The target is an acylphosphatase from Collinsella.

Target sequence: MTPQTCVDEILSAGSTEDIIRVHVLFCGPVQGVGFRWNMQSFAEEAGVAGWVKNLPDGATVEAELEGTRIAVAQLIARMDAHYEQFDAWFPSRFEVGSWREVSLQHDTSFTVRR

Starting nanobody, numbered sequentially: EVQLLESGGGLVQPGGSLRLSCAASGFTFSSDEASWVRQAPGKGPEWVSGIDSYDGETYYADSVKGRFTISRDNSKNTLYLQMNSLRAEDTAVYYCARWGGPFHPSASMYRGQGTLVTVSS

Structure prediction before any mutation:
């Protein structure tokens, strides 16, 4: 699914002020392009906790994002907007392979995992 | 300001090896994400390999995994791509690319002019 479809689905699943945690798979040219580092920076600015890591397949980034529904959705939208600016020469837009709500872990920071 | 200069391309037979270099100025590879992107004649660009700026993790497209090795030398501010077991389908112009990251969040992706690799018998 596109990032915008993912954002729309997350927002329609409940109240914007709910505290949620989502598991997300990001697919495409998402490794070696600053993806995890940008996500950590943007998550810290948005008040989203959790983690992000590269999967060994070279094409997938896995994350768990915990915060208000609106903050989680806006984080994904901000990631899409960041990579859209490079699309003219190199198609660098990612897709969302899957997302689902998962149990809260009450994380207080956002970390890059190995 | 930011400049990337690829070198090391050339004509090689199938099964041969080449090492590509990318010299950088105006930024450091230790602070930003870097990758190799290739473009075969008549095709769109294809991401080949990348290296993480912080932990030095390396990543590869399936088409090159096990044959290509990305590395960097921070003392020379140079990115490398060691290409082994080359095939005709590896024929392309190879570009070194620098991506924006947390230290340069507004930075555009930069690439050099590329270096041509031709794999032919």
């Amino acid at each position: 699914m596109t990032p915008q479809t993912c954002v729309d689905e997350i927002l329609s699943a409940g109240s914007t002020e709910d505290i949620i945690r989502v598991h997300v798979l990001f697919c495409g040219p998402v490794q070696g392009v600053g993806f995890r580092w940008n996500m950590q920076s943007f998550a810290e600015e948005a008040g989203v906790a959790g983690w992000v890591k590269n999967l060994p397949d070279g094409a997938t980034v896995e994350a768990e994002l915990e915060g208000t529904r609106i903050a989680v959705a806006q984080l994904i939208a901000r990631m899409d907007a960041h990579y859209e600016q490079f699309d003219a020469w190199f198609p660098s837009r990612f897709e969302v392979g899957s997302w689902r709500e998962v149990s809260l872990q009450h994380d207080t920071s956002f970390t890059v995992r190995r | 300001e930011v400049q990337l200069l690829e070198s090391g391309g050339g004509l090689v037979q199938p099964g041969g090896s080449l090492r590509l270099s990318c010299a950088a100025s105006g930024f450091t590879f230790s602070s930003d994400e870097a990758s190799w992107v290739r473009q075969a004649p008549g095709k769109g660009p294809e991401w080949v390999s990348g290296i993480d700026s912080y932990d030095g993790e390396t990543y590869y497209a399936d088409s090159v995994k096990g044959r290509f090795t990305i590395s960097r030398d921070n003392s020379k501010n140079t990115l490398y791509l060691q290409m082994n077991s080359l095939r005709a389908e590896d024929t392309a112009v190879y570009y070194c690319a620098r991506w924006g990251g947390p230290f340069h969040p507004s930075a555009s992706m930069y690439r050099g002019q590329g270096t041509l690799v031709t794999v032919s018998s």

All structures here are computed models of the complex, and all binding outcomes are predictions rather than measurements.

## Mutant 1

Gly50Asp/Trp99Ser/Ser108Phe replaces a CDR3 tryptophan lying against target Val33, Phe86 and Phe90, while Gly50 and Ser108 only graze target Gly32 and Phe86, respectively. By the model, this mutant is far less likely to bind. No reliable pose emerges. Losing the large ring from a hydrophobic patch is a plausible cause, though either other mutation could contribute.

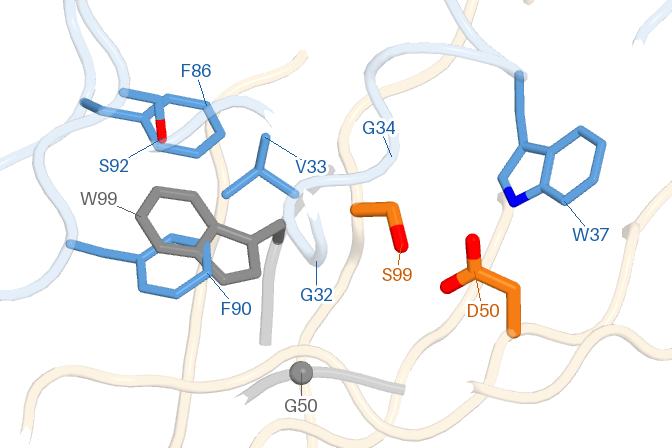
Trp99Ser and Gly50Asp near target Gly32, Val33, Phe86 and Phe90, with old side chains gray, new ones orange and target residues blue. These views use one predicted model apiece and draw its polar contacts as dashes; the text counts only contacts that most of the models share.

## Mutant 2

Glu33Ala shortens a CDR1 residue resting on target Gly32 and Gly34. It is expected to enhance affinity, giving a new best design so far. Ala33 contacts target Val33, and binder Gln39 and the Gly100 backbone gain hydrogen bonds to target Trp89 and His82, respectively. A methyl group probably suits this close approach better than a carboxylate with no charged partner.

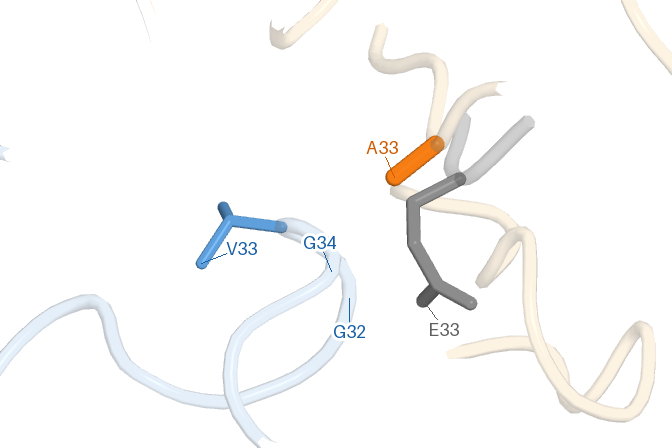
Glu33Ala beside target Gly32, Val33 and Gly34.

## Mutant 3

Tyr54Val/Tyr59Asn/Trp99Thr removes three aromatics. Tyr54 touches target Trp37, Tyr59 meets target Gln31, Gly32 and Asn54, and Trp99 covers target Val33, Phe90 and Ser92. The combination is expected to hurt and is dropped. Val54 still reaches Trp37, but Asn59 trades the hydrogen bond to Asn54 for one to the target's Gly58 backbone, and Thr99 keeps only Phe90. The smaller side chains likely bury less surface.

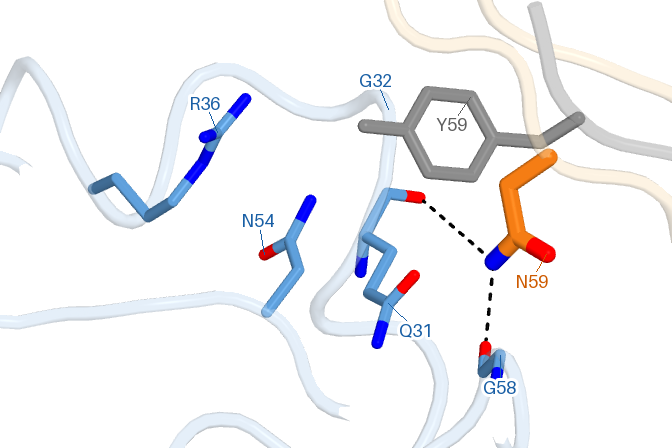
Tyr59Asn with target Gln31, Gly32, Asn54 and Gly58.

## Mutant 4

Ile51Leu alters a CDR2 residue that just brushes target Gly32. The mutant is more likely to bind, by the model, and is carried forward. Leu51 has no lasting target contact, but the pose moves: binder Ser35 and Trp47 gain hydrogen bonds to the target's Gly32 backbone, while some contacts with target Val33 and Trp89 go. The benefit seems indirect, perhaps from how CDR2 sits.

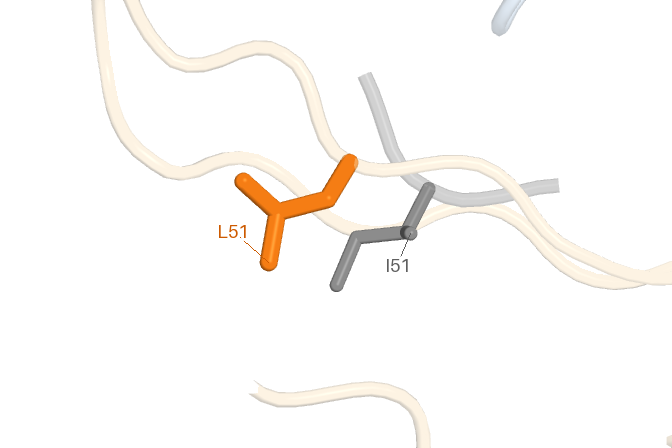
Ile51Leu, with no target residue close enough to draw.

## Mutant 5

In Asp52Val/Arg98Ser/Gly101Val, the outgoing Asp52 forms a salt bridge with target Arg36. Arg98 lightly touches target Phe86, as Gly101 does target Trp37 and His82. These mutations are expected to reduce affinity sharply, so none is kept. Val52 rests on target Gly32, and hydrogen bonds from binder Trp47 and the Trp99 backbone disappear. The lost charge pair is a likely contributor, although this mutant cannot isolate it.

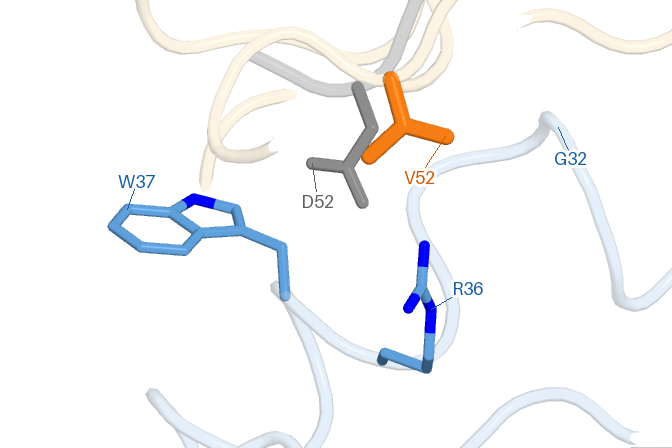
Asp52Val near target Gly32, Arg36 and Trp37.

## Mutant 6

Ser31Asp/Phe103Asp/His104Asp adds three negative charges. Ser31 skims target Trp37, while in CDR3, Phe103 leans on target Gln85 and the His104 backbone hydrogen-bonds to it. The set is expected to hurt badly and is discarded. In a shifted pose, Asp31 and Asp103 make no stable contact and Asp104 only grazes target His82. Losing both contacts with Gln85 may outweigh the new ones at target Trp89.

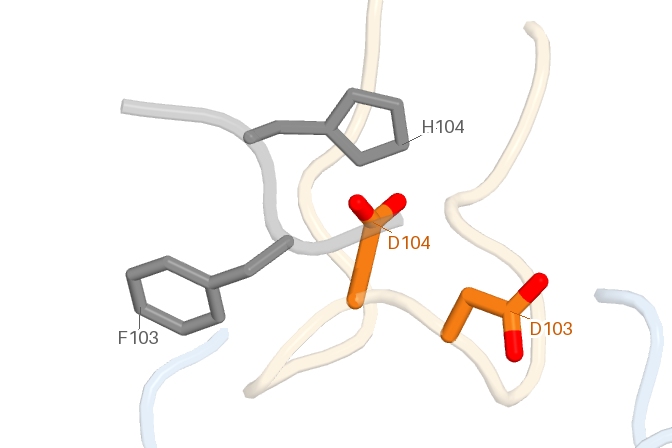
Phe103Asp and His104Asp, with the old binder laid onto the new pose and no target residue near enough to draw.

## Mutant 7

Ser35Asn changes a CDR1 serine that hydrogen-bonds to the backbone of target Gly32. Binding becomes far less likely, by the model, and serine stays. The binder can no longer be placed with confidence. Asparagine can also form hydrogen bonds, so its extra bulk or different geometry is the probable problem.

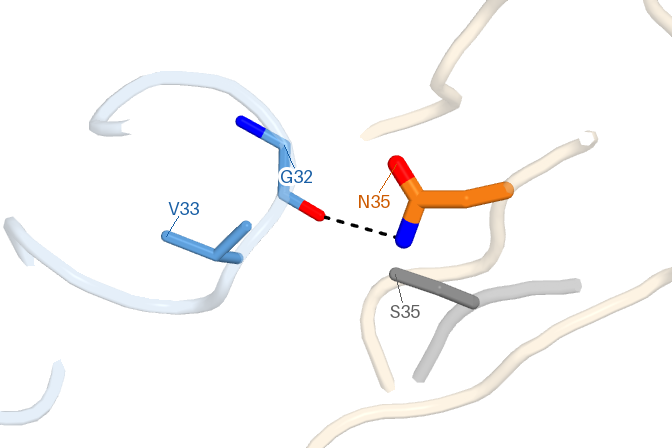
Ser35Asn beside target Gly32 and Val33.

## Mutant 8

Ala33Arg puts a long cationic side chain where alanine now sits just within reach of target Val33 and Gly34. It is expected to reduce affinity greatly and is not kept. There is no dependable pose to inspect. Since alanine outperforms both glutamate and arginine, this spot probably has little room for long charged residues of either sign.

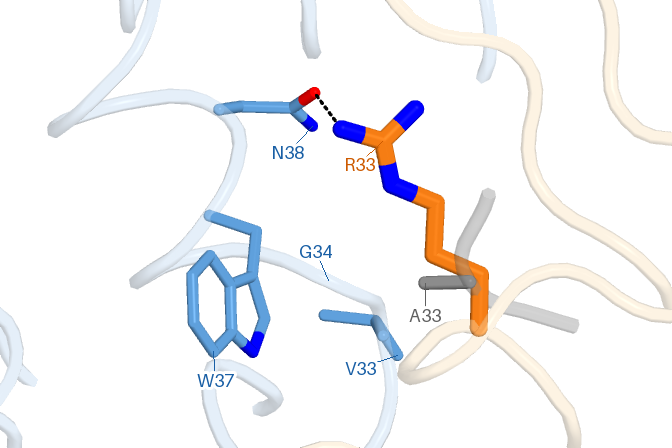
Ala33Arg with target Val33, Gly34, Trp37 and Asn38.

## Mutant 9

Ala34Met/Leu51Ile/Ser53Pro restores Ile51 and changes two other positions. Ala34 brushes target Gly32, and neither Leu51 nor Ser53 holds a target contact. Together the mutations are expected to help, making this the best design so far. Pro53 now sits against target Trp37, Met34 still only brushes Gly32, and binder Trp47 loses its hydrogen bond. Proline pairs well with aromatic rings and may stiffen CDR2, but the credit belongs to the trio.

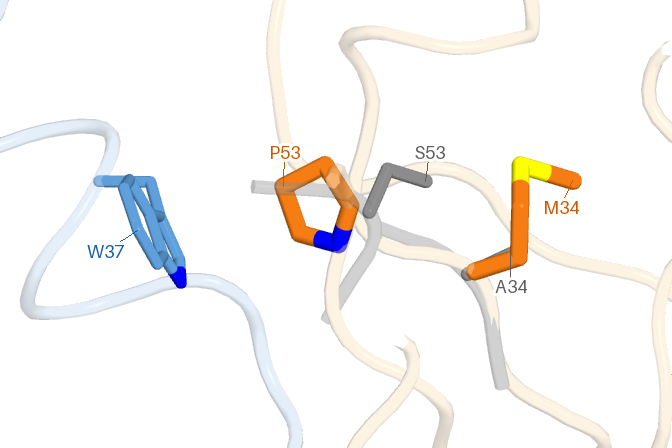
Ser53Pro and Ala34Met, with target Trp37.

## Mutant 10

Glu57Asp/His104Asp/Ala107Pro shortens a CDR2 glutamate that forms salt bridges with target Arg36 and Arg114. His104 bonds through its backbone to target Gln85, and Ala107 has no regular partner. Predicted affinity is about the same, so the best design so far stands. Asp57 keeps only Arg114, while Asp104 preserves the backbone bond, which may explain why a different side chain is tolerated there.

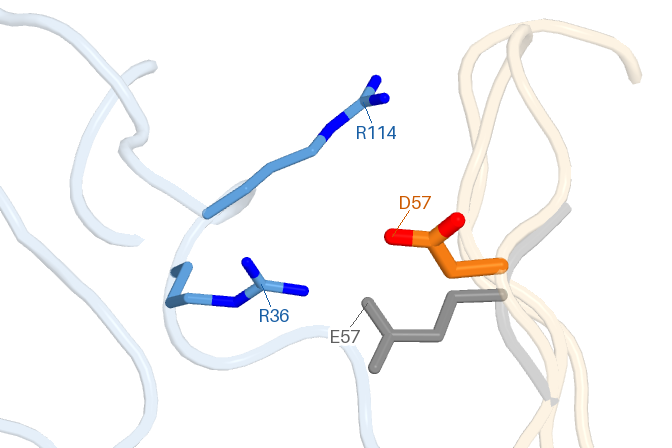
Glu57Asp with target Arg36 and Arg114.

## Mutant 11

Pro53Ile replaces the proline lying against target Trp37. By the model, the result is much less likely to bind, and proline stays. Ile53 still touches Trp37, though binder Glu57 loses its salt bridge to target Arg114. The contacts hardly explain so large a drop; proline's hold on the loop's shape may matter.

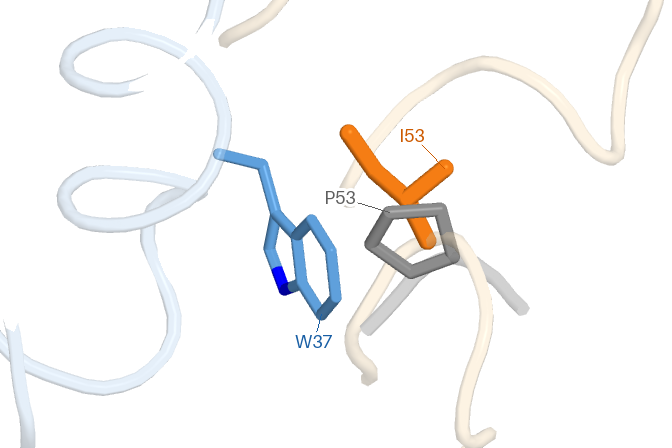
Pro53Ile next to target Trp37.

## Mutant 12

Gly100Pro constrains a CDR3 position in faint contact with target Asn38 and His82. This is expected to hurt severely and is set aside. Pro100 gains a backbone hydrogen bond to His82 and contact with target Phe86, but neighboring Trp99 loses its backbone bonds to both Asn38 and His82. Glycine probably permits a conformation those bonds need.

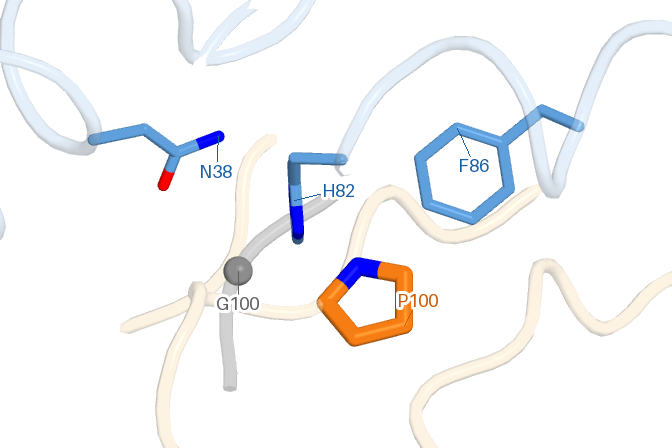
Gly100Pro among target Asn38, His82 and Phe86.

## Mutant 13

Glu57Asp now comes alone, shortening the partner of target Arg36 and Arg114. The mutant is about as likely to bind, by the model, and Glu57 is retained. This time Asp57 has no consistent target contact. Those salt bridges appear to add little, perhaps because water competes for the charges.

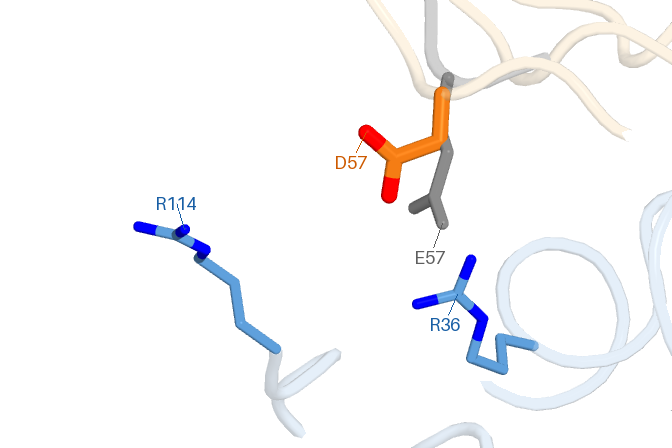
Glu57Asp near target Arg36 and Arg114.

## Mutant 14

Asp52Val, on its own, removes the other CDR2 carboxylate paired with target Arg36. It is expected to reduce affinity steeply, so aspartate stays. Val52 contacts target Trp37 but cannot balance the arginine's charge. This suggests that the salt bridge from position 52 matters far more than those from 57, and this mutation alone could account for mutant 5.

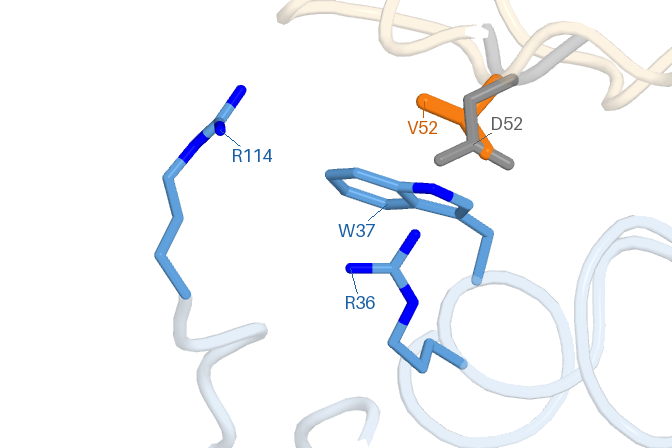
Asp52Val with target Arg36, Trp37 and Arg114.

## Mutant 15

Gly100Asn adds a polar side chain where glycine skirts target Asn38 and His82. The model makes this mutant far less likely to bind, and it is dropped. The Asn100 backbone bonds to both residues, but the pose moves and binder Trp99 loses its backbone bond to Asn38. Proline costs that bond too, suggesting that the loop needs glycine's small size or flexibility.

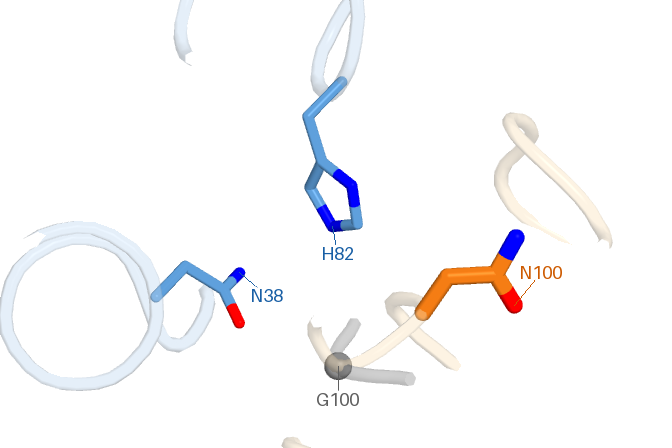
Gly100Asn beside target Asn38 and His82.

## Mutant 16

Asp52Glu/Gly100Pro/Phe103Asp changes the aspartate paired with target Arg36, the glycine near target Asn38 and His82, and the ring on target Gln85. The combination is expected to hurt greatly and is not adopted. Glu52 bonds instead to the backbone of target Gly32, Val33 and Gly34, while binder Asp55 picks up Arg36. Pro100 again meets target His82 and Phe86, and Asp103 lands near target Glu45. Repulsion between those two acids may contribute, but Gly100Pro is already costly alone.

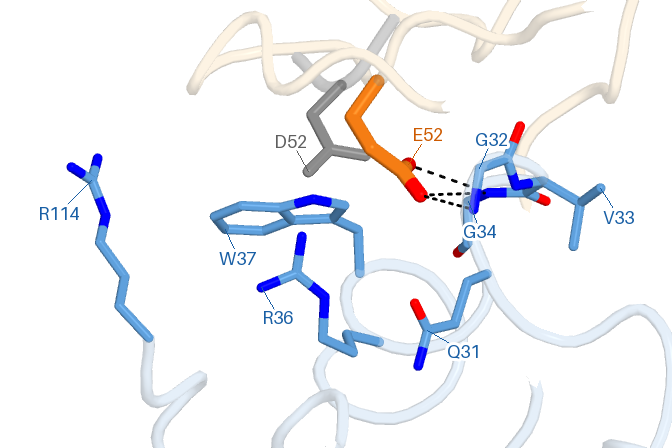
Asp52Glu with target Gly32, Val33, Gly34 and Arg36.

## What the predictions favor

The best design overall is mutant 9, which differs from the start by Glu33Ala/Ala34Met/Ser53Pro and is far more likely to bind, by the model.

Final sequence: EVQLLESGGGLVQPGGSLRLSCAASGFTFSSDAMSWVRQAPGKGPEWVSGIDPYDGETYYADSVKGRFTISRDNSKNTLYLQMNSLRAEDTAVYYCARWGGPFHPSASMYRGQGTLVTVSS

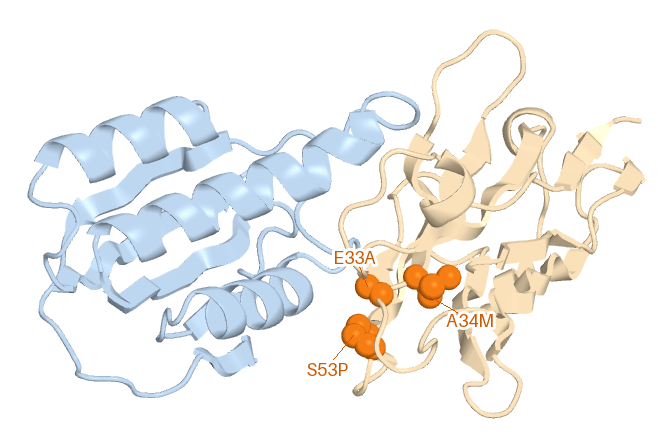
The final complex, with the target pale blue, the binder pale orange and side chains that differ from the start as orange spheres.

The predictions favor broad hydrophobic coverage of target Val33, Phe86, Trp89 and Phe90. In the confidently modeled final interface, this comes from binder Trp99, Ala97 and Tyr110, with framework residues including Val37, Pro45, Trp47 and Tyr95. Aromatics at binder positions 54, 59, 99 and 103 look worth keeping, although they are only ever replaced in combinations.

Single mutations give firmer guidance for the binder: a small residue at 33, serine at 35 for the target's Gly32 backbone, aspartate at 52 for target Arg36, proline at 53 against target Trp37, and glycine at 100. Position 57 accepts either acid.

The models argue against long charged residues at 33, extra bulk at 35, losing the charge at 52, and replacing Pro53 or Gly100, even when the replacement keeps or adds contacts of its own.